Scientist: The target is a bacterial putative isochorismatase, possibly one domain of it: MPETLEMPEGGFLGELTELRARFARSGMVRRIGWGERPAVVVVDLIRGFTDPACPLGGELGEVVEATGALLVAARAAGVPVFWAMVRYRPDMGDAGVWPAKIPAQRLLVEGGPWVELDERLDARPQDDRVVKKHASAFLGTDLDVRLRRLGVDTVLVAGATTSGCVRASVVDACGLGFRPIVVREAVGDRAPLVHEVSLFDLDAKYADVEDLATVVARLAGEPR

The starting nanobody is: EVQLLESGGGEVQPGGSLRLSCAASGFTGRIIINSWYRQAPGKQREWVSTIVPRVSPAYAESVKGRFTISRDNAKNTLYLQMSSLRAEDTAVYYCARIIFEVIGGVRYEYQVWGQGTLVTVKP

Predicted structure:
């Protein structure tokens, strides 16, 4: 997180704190809580989003590191890991209208360097991988079926971007009846303002935003 | 074989302080996630605190502001500084640490528990 968004009371973050309290009084911000069977869903930590050399990319090294710590805890606890990765055919015939809005999406083609998972992440052969064509990891995929087959009721969400594919995936997870837990340090965006507003809104309406240390503590203490 | 050894427990008056230590040995990898748990007589083990690299530590609500978790990576030692101790803090305290190792090209993640150190806060 850029330090300019960690200002004391009365700044932008102070305004969000006050707004959160107002939303809580209106009956929002309640906790969904964890269910019995979590899975980790990592959204779009591909080079196209994590490498600032890509026009779509940002400085997400800390997000990648935080996601790595989350995965260590998940694997030690026997919790399954799912990777959702956007990737298009070379002819772009499966991309729909999104490239009209964001032309740089045309860089995310099969065989190109930008669709490769960030190599700092420890992906394993036993992990589940889903190719997506839209912002949400659930839209047009069988991710929900795969999760249900394992009895998963709780999704621990990491990835990029907080306002984009992460948000869309969390909203869909909630609507599909999963309990979404957004791992604060393991999600990121191109701009701090957009990131913080998105976390605030997700926490208010669709998910529980939880600190990484709390999530990994919960994974370590749960029976498996 | 990894071994965790807790120390620093003992008897203390209400309002007192203790510092628990957890030394780790017998591994070649890295310790990624470090936690303290406690178990009071007749109760289930409960989480106390966790520290993960580069992020703020997390604490159970019952100990927030009174306990501080820290680590010394050079010594592979985890600490729990306890202050303003209360009778309800009486428990056996356990460290639990998650280790990442590569052995023969195979990657392992596993949690190891210490044997515990008793903290007694007098009534």
């Amino acid at each position: 997180m850029p330090e300019t968004l960690e200002m004391p009371e009365g700044g932008f973050l102070g305004e969000l704190t006050e707004l959160r309290a107002r939303f809580a009084r209106s009956g929002m911000v309640r906790r969904i809580g964890w269910g019995e069977r979590p899975a980790v869903v990592v959204v779009d930590l591909i080079r196209g989003f994590t490498d600032p050399a890509c026009p779509l990319g940002g400085e997400l090294g800390e997000v990648v590191e935080a996601t790595g710590a989350l995965l260590v805890a998940a694997r030690a606890a026997g919790v399954p890991v799912f990777w959702a990765m956007v990737r298009y055919r070379p002819d772009m015939g499966d991309a729909g209208v999104w490239p009209a809005k964001i032309p740089a999406q045309r860089l995310l083609v099969e065989g190109g360097p930008w669709v490769e998972l960030d190599e700092r992440l420890d992906a394993r052969p036993q992990d589940d991988r889903v190719v997506k064509k839209h912002a949400s990891a659930f839209l047009g995929t069988d991710l929900d079926v795969r999760l249900r087959r394992l009895g998963v009721d709780t999704v621990l969400v990491a990835g990029a971007t907080t306002s984009g594919c992460v948000r869309a995936s969390v909203v869909d997870a909630c609507g599909l009846g999963f309990r979404p837990i957004v791992v604060r340090e393991a999600v990121g965006d191109r701009a701090p303002l957009v990131h913080e507003v998105s976390l605030f809104d997700l926490d208010a309406k669709y998910a529980d935003v939880e600190d990484l240390a709390t999530v990994v503590a919960r994974l370590a203490g749960e029976p498996r | 074989e990894v071994q965790l050894l807790e120390s620093g427990g003992g008897e203390v008056q209400p309002g007192g302080s203790l510092r628990l230590s957890c030394a780790a040995s017998g591994f070649t990898g890295r310790i990624i996630i470090n936690s303290w748990y406690r178990q009071a007589p007749g109760k289930q083990r409960e989480w106390v605190s966790t520290i993960v690299p580069r992020v703020s530590p997390a604490y159970a609500e019952s100990v927030k502001g009174r306990f501080t978790i820290s680590r010394d990576n050079a010594k592979n030692t985890l600490y729990l500084q306890m202050s303003s101790l209360r009778a309800e803090d009486t428990a056996v305290y356990y460290c639990a640490r998650i280790i990442f190792e590569v052995i023969g090209g195979v990657r392992y993640e596993y949690q190891v528990w210490g044997q515990g150190t008793l903290v007694t806060v007098k009534p």

Where do they meet?

Colleague: The complexes are modeled, so every structure and outcome is a prediction, not a measurement. Numbering runs sequentially along each chain, not by an antibody scheme. CDR1 and CDR2 cover a largely nonpolar helical surface including target V72, A73, L212, A213 and V216. CDR3 reaches the target's charged loop residues D122 and R124, and the framework meets target A217 and G221.

Scientist: What's the binding outcome of R107K in CDR3?

Colleague: A predicted improvement, and it becomes the baseline. Like arginine, lysine forms a salt bridge with target D122 and lies against the positive target R124, so the contacts don't explain the gain.

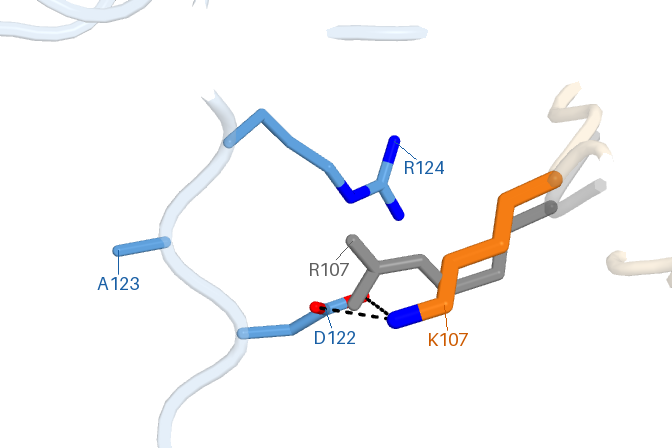
R107K beside target D122 and R124, with the old side chain gray, the new one orange and target residues blue. Only one of the repeated predictions is pictured each time, with dashes for its possible hydrogen bonds; a bond that most other predictions lack is treated as absent in the text.

Scientist: What's your best estimate for V52L with V55A in CDR2?

Colleague: Binding weakens greatly, by this estimate. Binder V52 touches target L212 and A213, and binder V55 touches target E185 and L212, but the variant has no reliable placement. Leucine may fit poorly, or alanine may be too small.

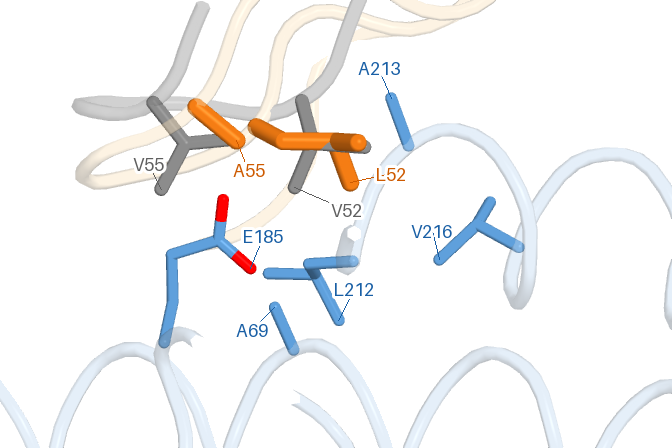
V52L and V55A near target E185, L212 and A213.

Scientist: Does V52I with V55F weaken or strengthen binding?

Colleague: Strengthens, as modeled, and both join the baseline. Isoleucine keeps target L212 and trades A213 for V216. Phenylalanine keeps valine's partners and adds target E65 and A66. Fuller coverage of the surface probably helps, though neither replacement earns the credit alone.

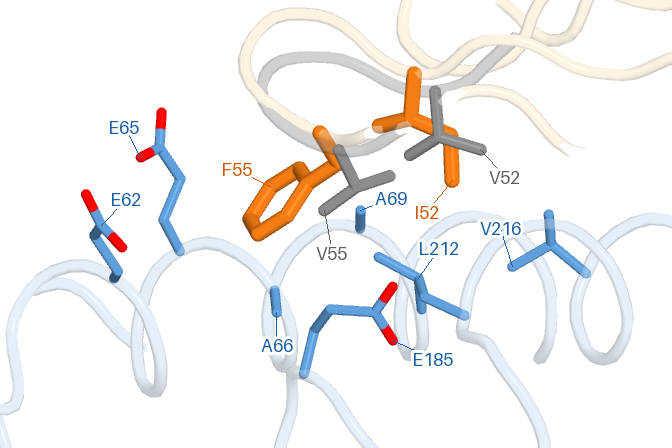
V52I and V55F among target E65, A66, E185, L212 and V216.

Scientist: What's the outcome of F55Y with Y110F?

Colleague: A large predicted reduction. Tyrosine at 55 gains a hydrogen bond to the backbone of target A66 but leaves E65. Binder position 110 loses its faint touch on target A76, and binder I32 loses target A69. The hydroxyl may displace the ring, but this trial doesn't isolate it.

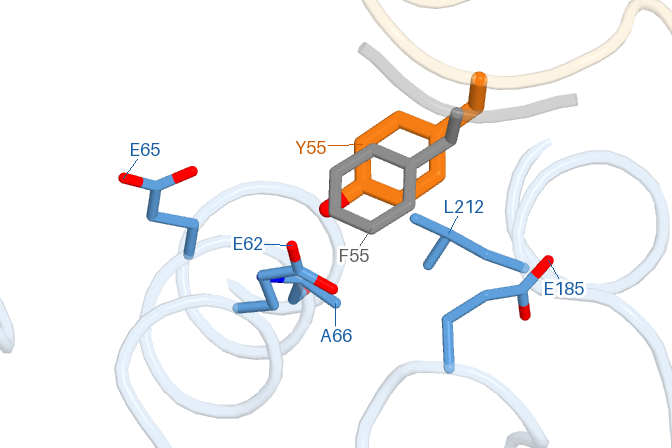
F55Y near target E65, A66, E185 and L212.

Scientist: Would you estimate that F55N alone strengthens, weakens or preserves binding?

Colleague: Weakens it sharply, by this estimate. The ring rests against target E65, A66, E185 and L212, whereas asparagine only grazes the last two. Binder Y37 also loses its hydrogen bond to the backbone of target A217. A small polar side chain seems unable to cover this patch.

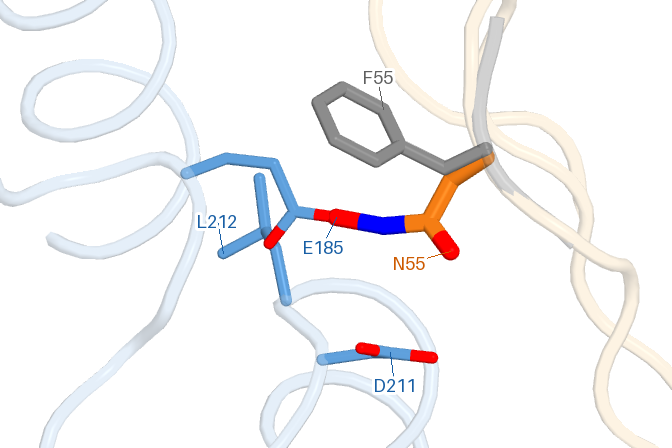
F55N near target E185, D211 and L212, with the old binder laid onto the new pose.

Scientist: Does I33N in CDR1 weaken or strengthen binding?

Colleague: Weakens it greatly in the prediction, leaving no dependable pose. Isoleucine sits against target A73 and V216, whose nonpolar side chains offer an amide no hydrogen bonds to replace those it makes with water. That is the likely cost.

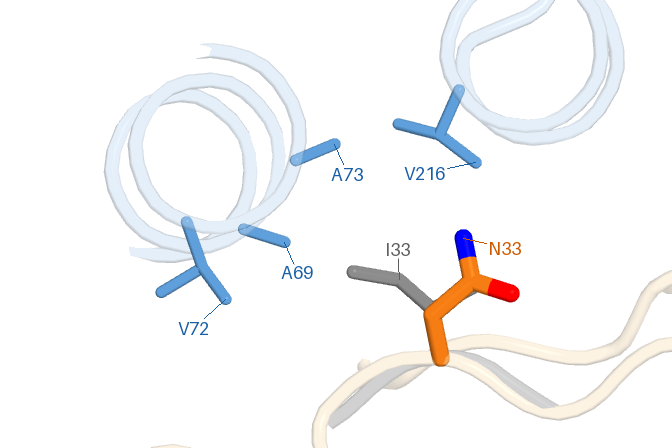
I33N near target A73 and V216, with the variant laid onto the earlier pose.

Scientist: What's the binding outcome of I52R?

Colleague: A large computed reduction, with no convincing complex. Isoleucine nestles against target L212 and V216, where a long, charged arginine is probably hard to bury.

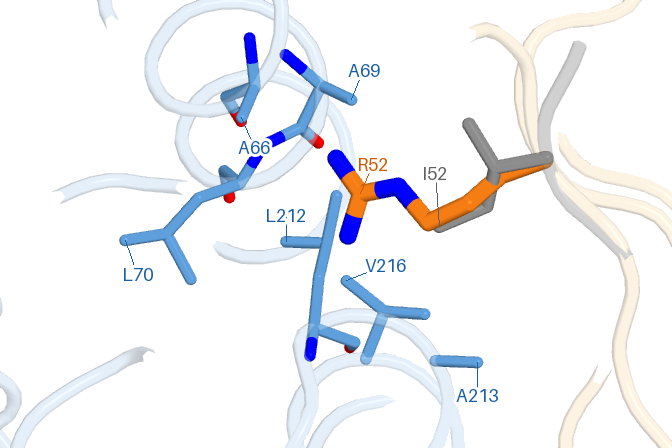
I52R near target L212 and V216, superimposed on the earlier pose.

Scientist: Could you give me your best estimate for E109V in CDR3?

Colleague: Much weaker binding, by this estimate. Valine keeps glutamate's contacts with target V72, R75 and A76 but loses the salt bridge to R124. Binder K107 also leaves target R124, and binder Y37 loses its bond to target A217. The negative charge appears valuable, even with target D122 nearby.

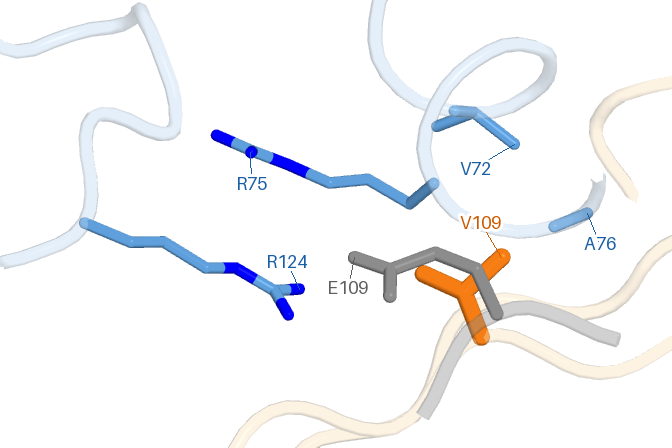
E109V beside target V72, R75, A76 and R124.

Scientist: Does T50S with Y110H weaken or strengthen binding?

Colleague: Weakens it markedly, as modeled. Threonine rests on target A213, which serine only brushes, and binder A58 loses that contact too. Histidine gives up tyrosine's light touch on target A76. Threonine's methyl may support the packing, but either replacement could be responsible.

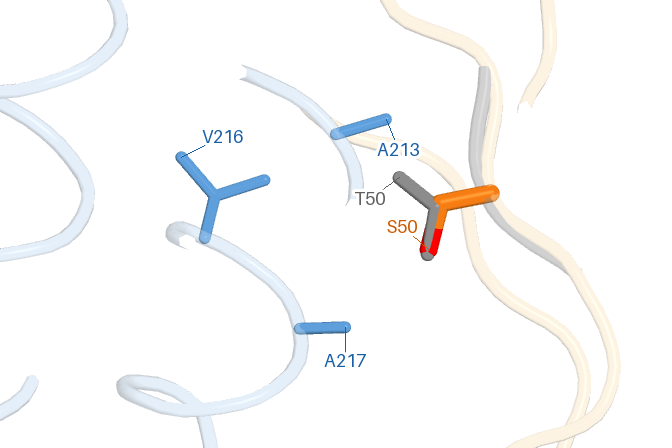
T50S near target A213, V216 and A217.

Scientist: What's the outcome of I32M with F100R?

Colleague: A predicted improvement, and the pair enters the baseline. Phenylalanine only skims target D122 and R124, while arginine forms a salt bridge with D122, despite the like charge of R124. Methionine keeps target V72 but drops A69. Among other gains and losses, binder K107 adds a backbone hydrogen bond with target R124. The new bridge is a plausible cause, though it isn't isolated.

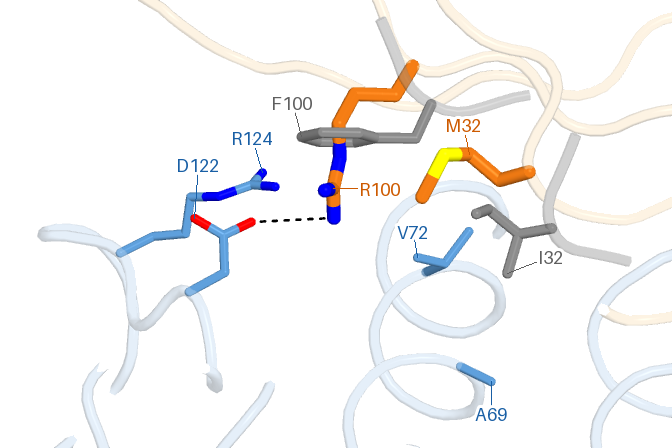
I32M and F100R with target A69, V72, D122 and R124.

Scientist: What's your estimate for F55E with Y110V?

Colleague: Far weaker predicted binding, with no trustworthy pose. Binder Y110 hardly reaches target A76, but binder F55 lies against target E65, A66 and L212. Glutamate there would plausibly sacrifice packing and repel target E65, though valine may contribute.

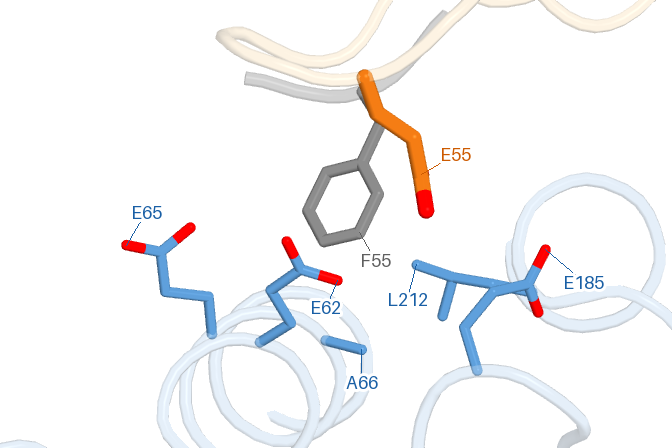
F55E near target E65, A66, E185 and L212, overlaid on the earlier pose.

Scientist: Does Y108F with Y110L weaken or strengthen binding?

Colleague: Neither; the prediction is steady, and the baseline stays. Either ring at 108 just grazes target R124, and leucine loses only a marginal contact with target A76. Both positions look peripheral.

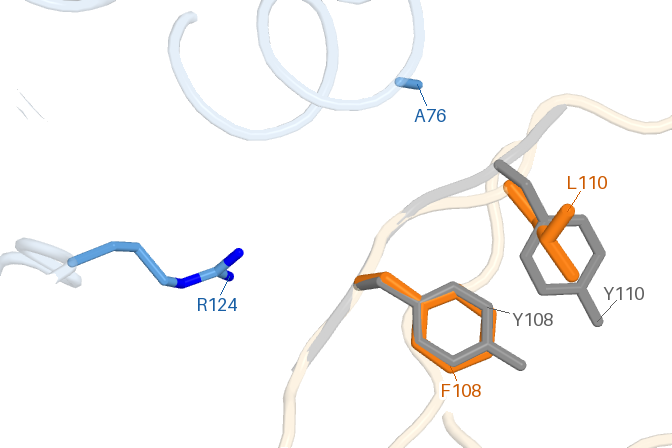
Y108F and Y110L near target A76 and R124.

Scientist: What's the binding outcome of I33F with Y110H?

Colleague: A large predicted reduction. Phenylalanine adds target A69 and A73 to isoleucine's partners, V72 and V216, but binder I98 and E109 both lose target V72. Position 110 still brushes target A76. The ring may crowd its neighbors, although Y110H has now appeared in two poorly ranked pairs and can't be cleared.

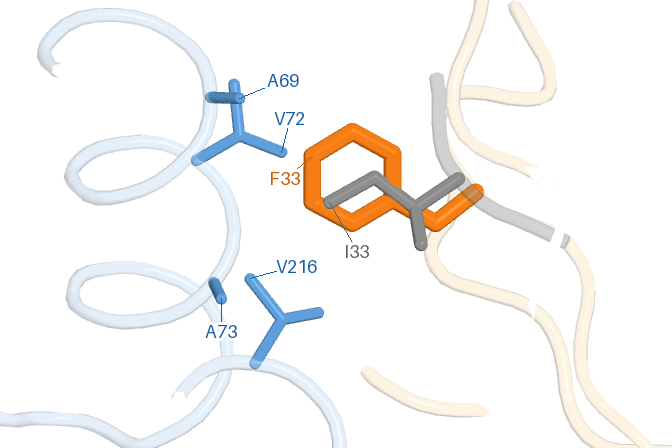
I33F among target A69, V72, A73 and V216.

Scientist: Would you estimate that R100V with K107Y strengthens, weakens or preserves binding?

Colleague: Weakens, by this estimate. Valine touches target V72 and tyrosine leans on target R124, but both salt bridges to target D122 disappear, as does the backbone hydrogen bond with R124. Packing seems a poor substitute for charge pairing here.

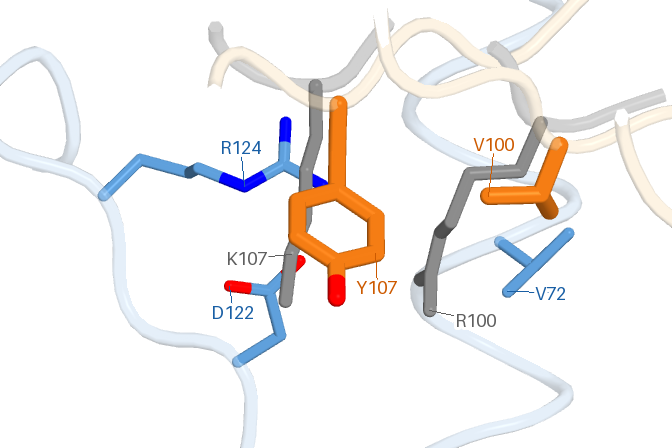
R100V and K107Y with target V72, D122 and R124.

Scientist: Does I52E with K107R weaken or strengthen binding?

Colleague: Weakens it severely in the model, and the placement becomes uncertain. Glutamate puts a charge where isoleucine meets the nonpolar target A69 and L212, a likely penalty. The other replacement swaps the lysine paired with target D122 back to the lower-ranked arginine, so both may matter.

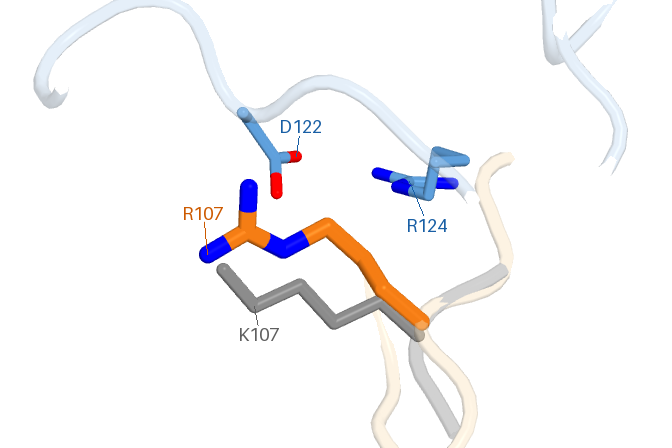
K107R beside target D122 and R124, with the variant laid onto the earlier pose.

Scientist: What's the outcome of R54H with Y110R?

Colleague: No meaningful predicted shift, so neither is kept. Histidine still touches target E65 but lacks arginine's salt bridge, and position 110 remains at the fringe of target A76. That bridge seems dispensable, unless the replacements offset each other.

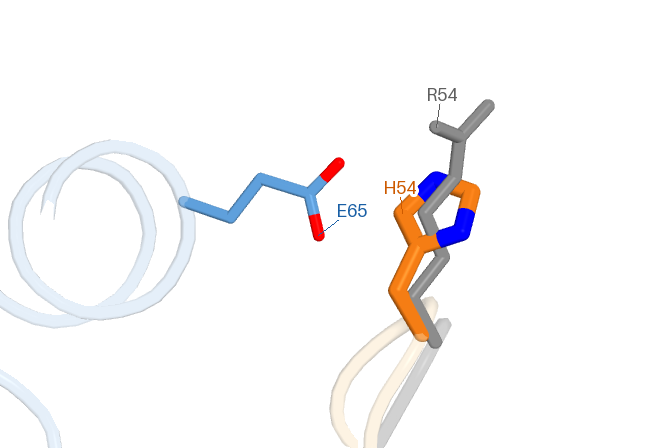
R54H beside target E65.

Scientist: Could you give me your best estimate for Y108N?

Colleague: It preserves binding, by this estimate, and the baseline stands. The faint contact with target R124 goes, and a few others rearrange, suggesting that the ring contributes little.

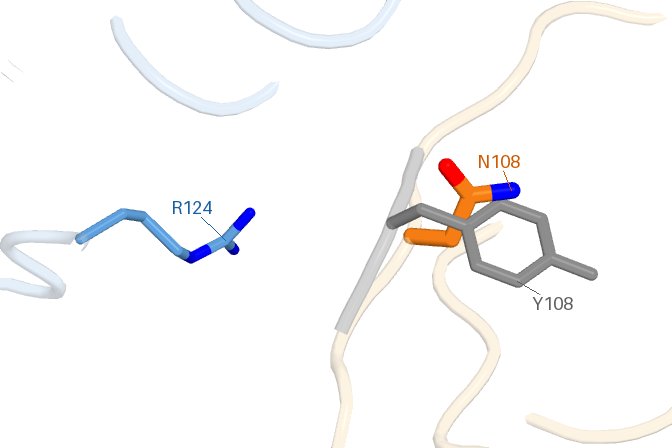
Y108N near target R124.

Scientist: Which design ranks best overall?

Colleague: The one carrying I32M, V52I, V55F, F100R and R107K. It ranks far above the start, with a confidently predicted interface: EVQLLESGGGEVQPGGSLRLSCAASGFTGRIMINSWYRQAPGKQREWVSTIIPRFSPAYAESVKGRFTISRDNAKNTLYLQMSSLRAEDTAVYYCARIIREVIGGVKYEYQVWGQGTLVTVKP

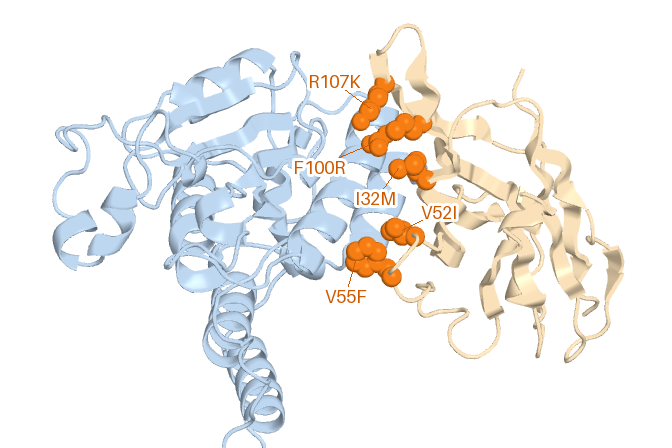
The final complex, with the target pale blue, the binder pale orange and side chains that differ from the start as orange spheres.

Scientist: So what does this target want from a binder?

Colleague: The predictions favor well-fitted nonpolar side chains over the helices: binder I33 on target V72 and V216, binder I52 on target A69 and L212, and binder F55 across target E65, A66 and L212. At the loop they favor complementary charges, with binder R100 and K107 pairing with target D122, and binder E109 with target R124. Binder M32 and I98 add packing, and binder Y37 and Q111 hydrogen-bond to the target's backbone, though their individual worth is untested. Binder positions 54 and 108 look tolerant, as does 110, less certainly.

They disfavor polar or charged replacements at binder positions 33, 52 and 55, and loss of the loop's salt bridges. Shape seems to matter as well: binder F33, S50, L52, A55 and Y55 each appear in a much poorer pair, so even a conservative replacement or an added contact can accompany weaker predicted binding.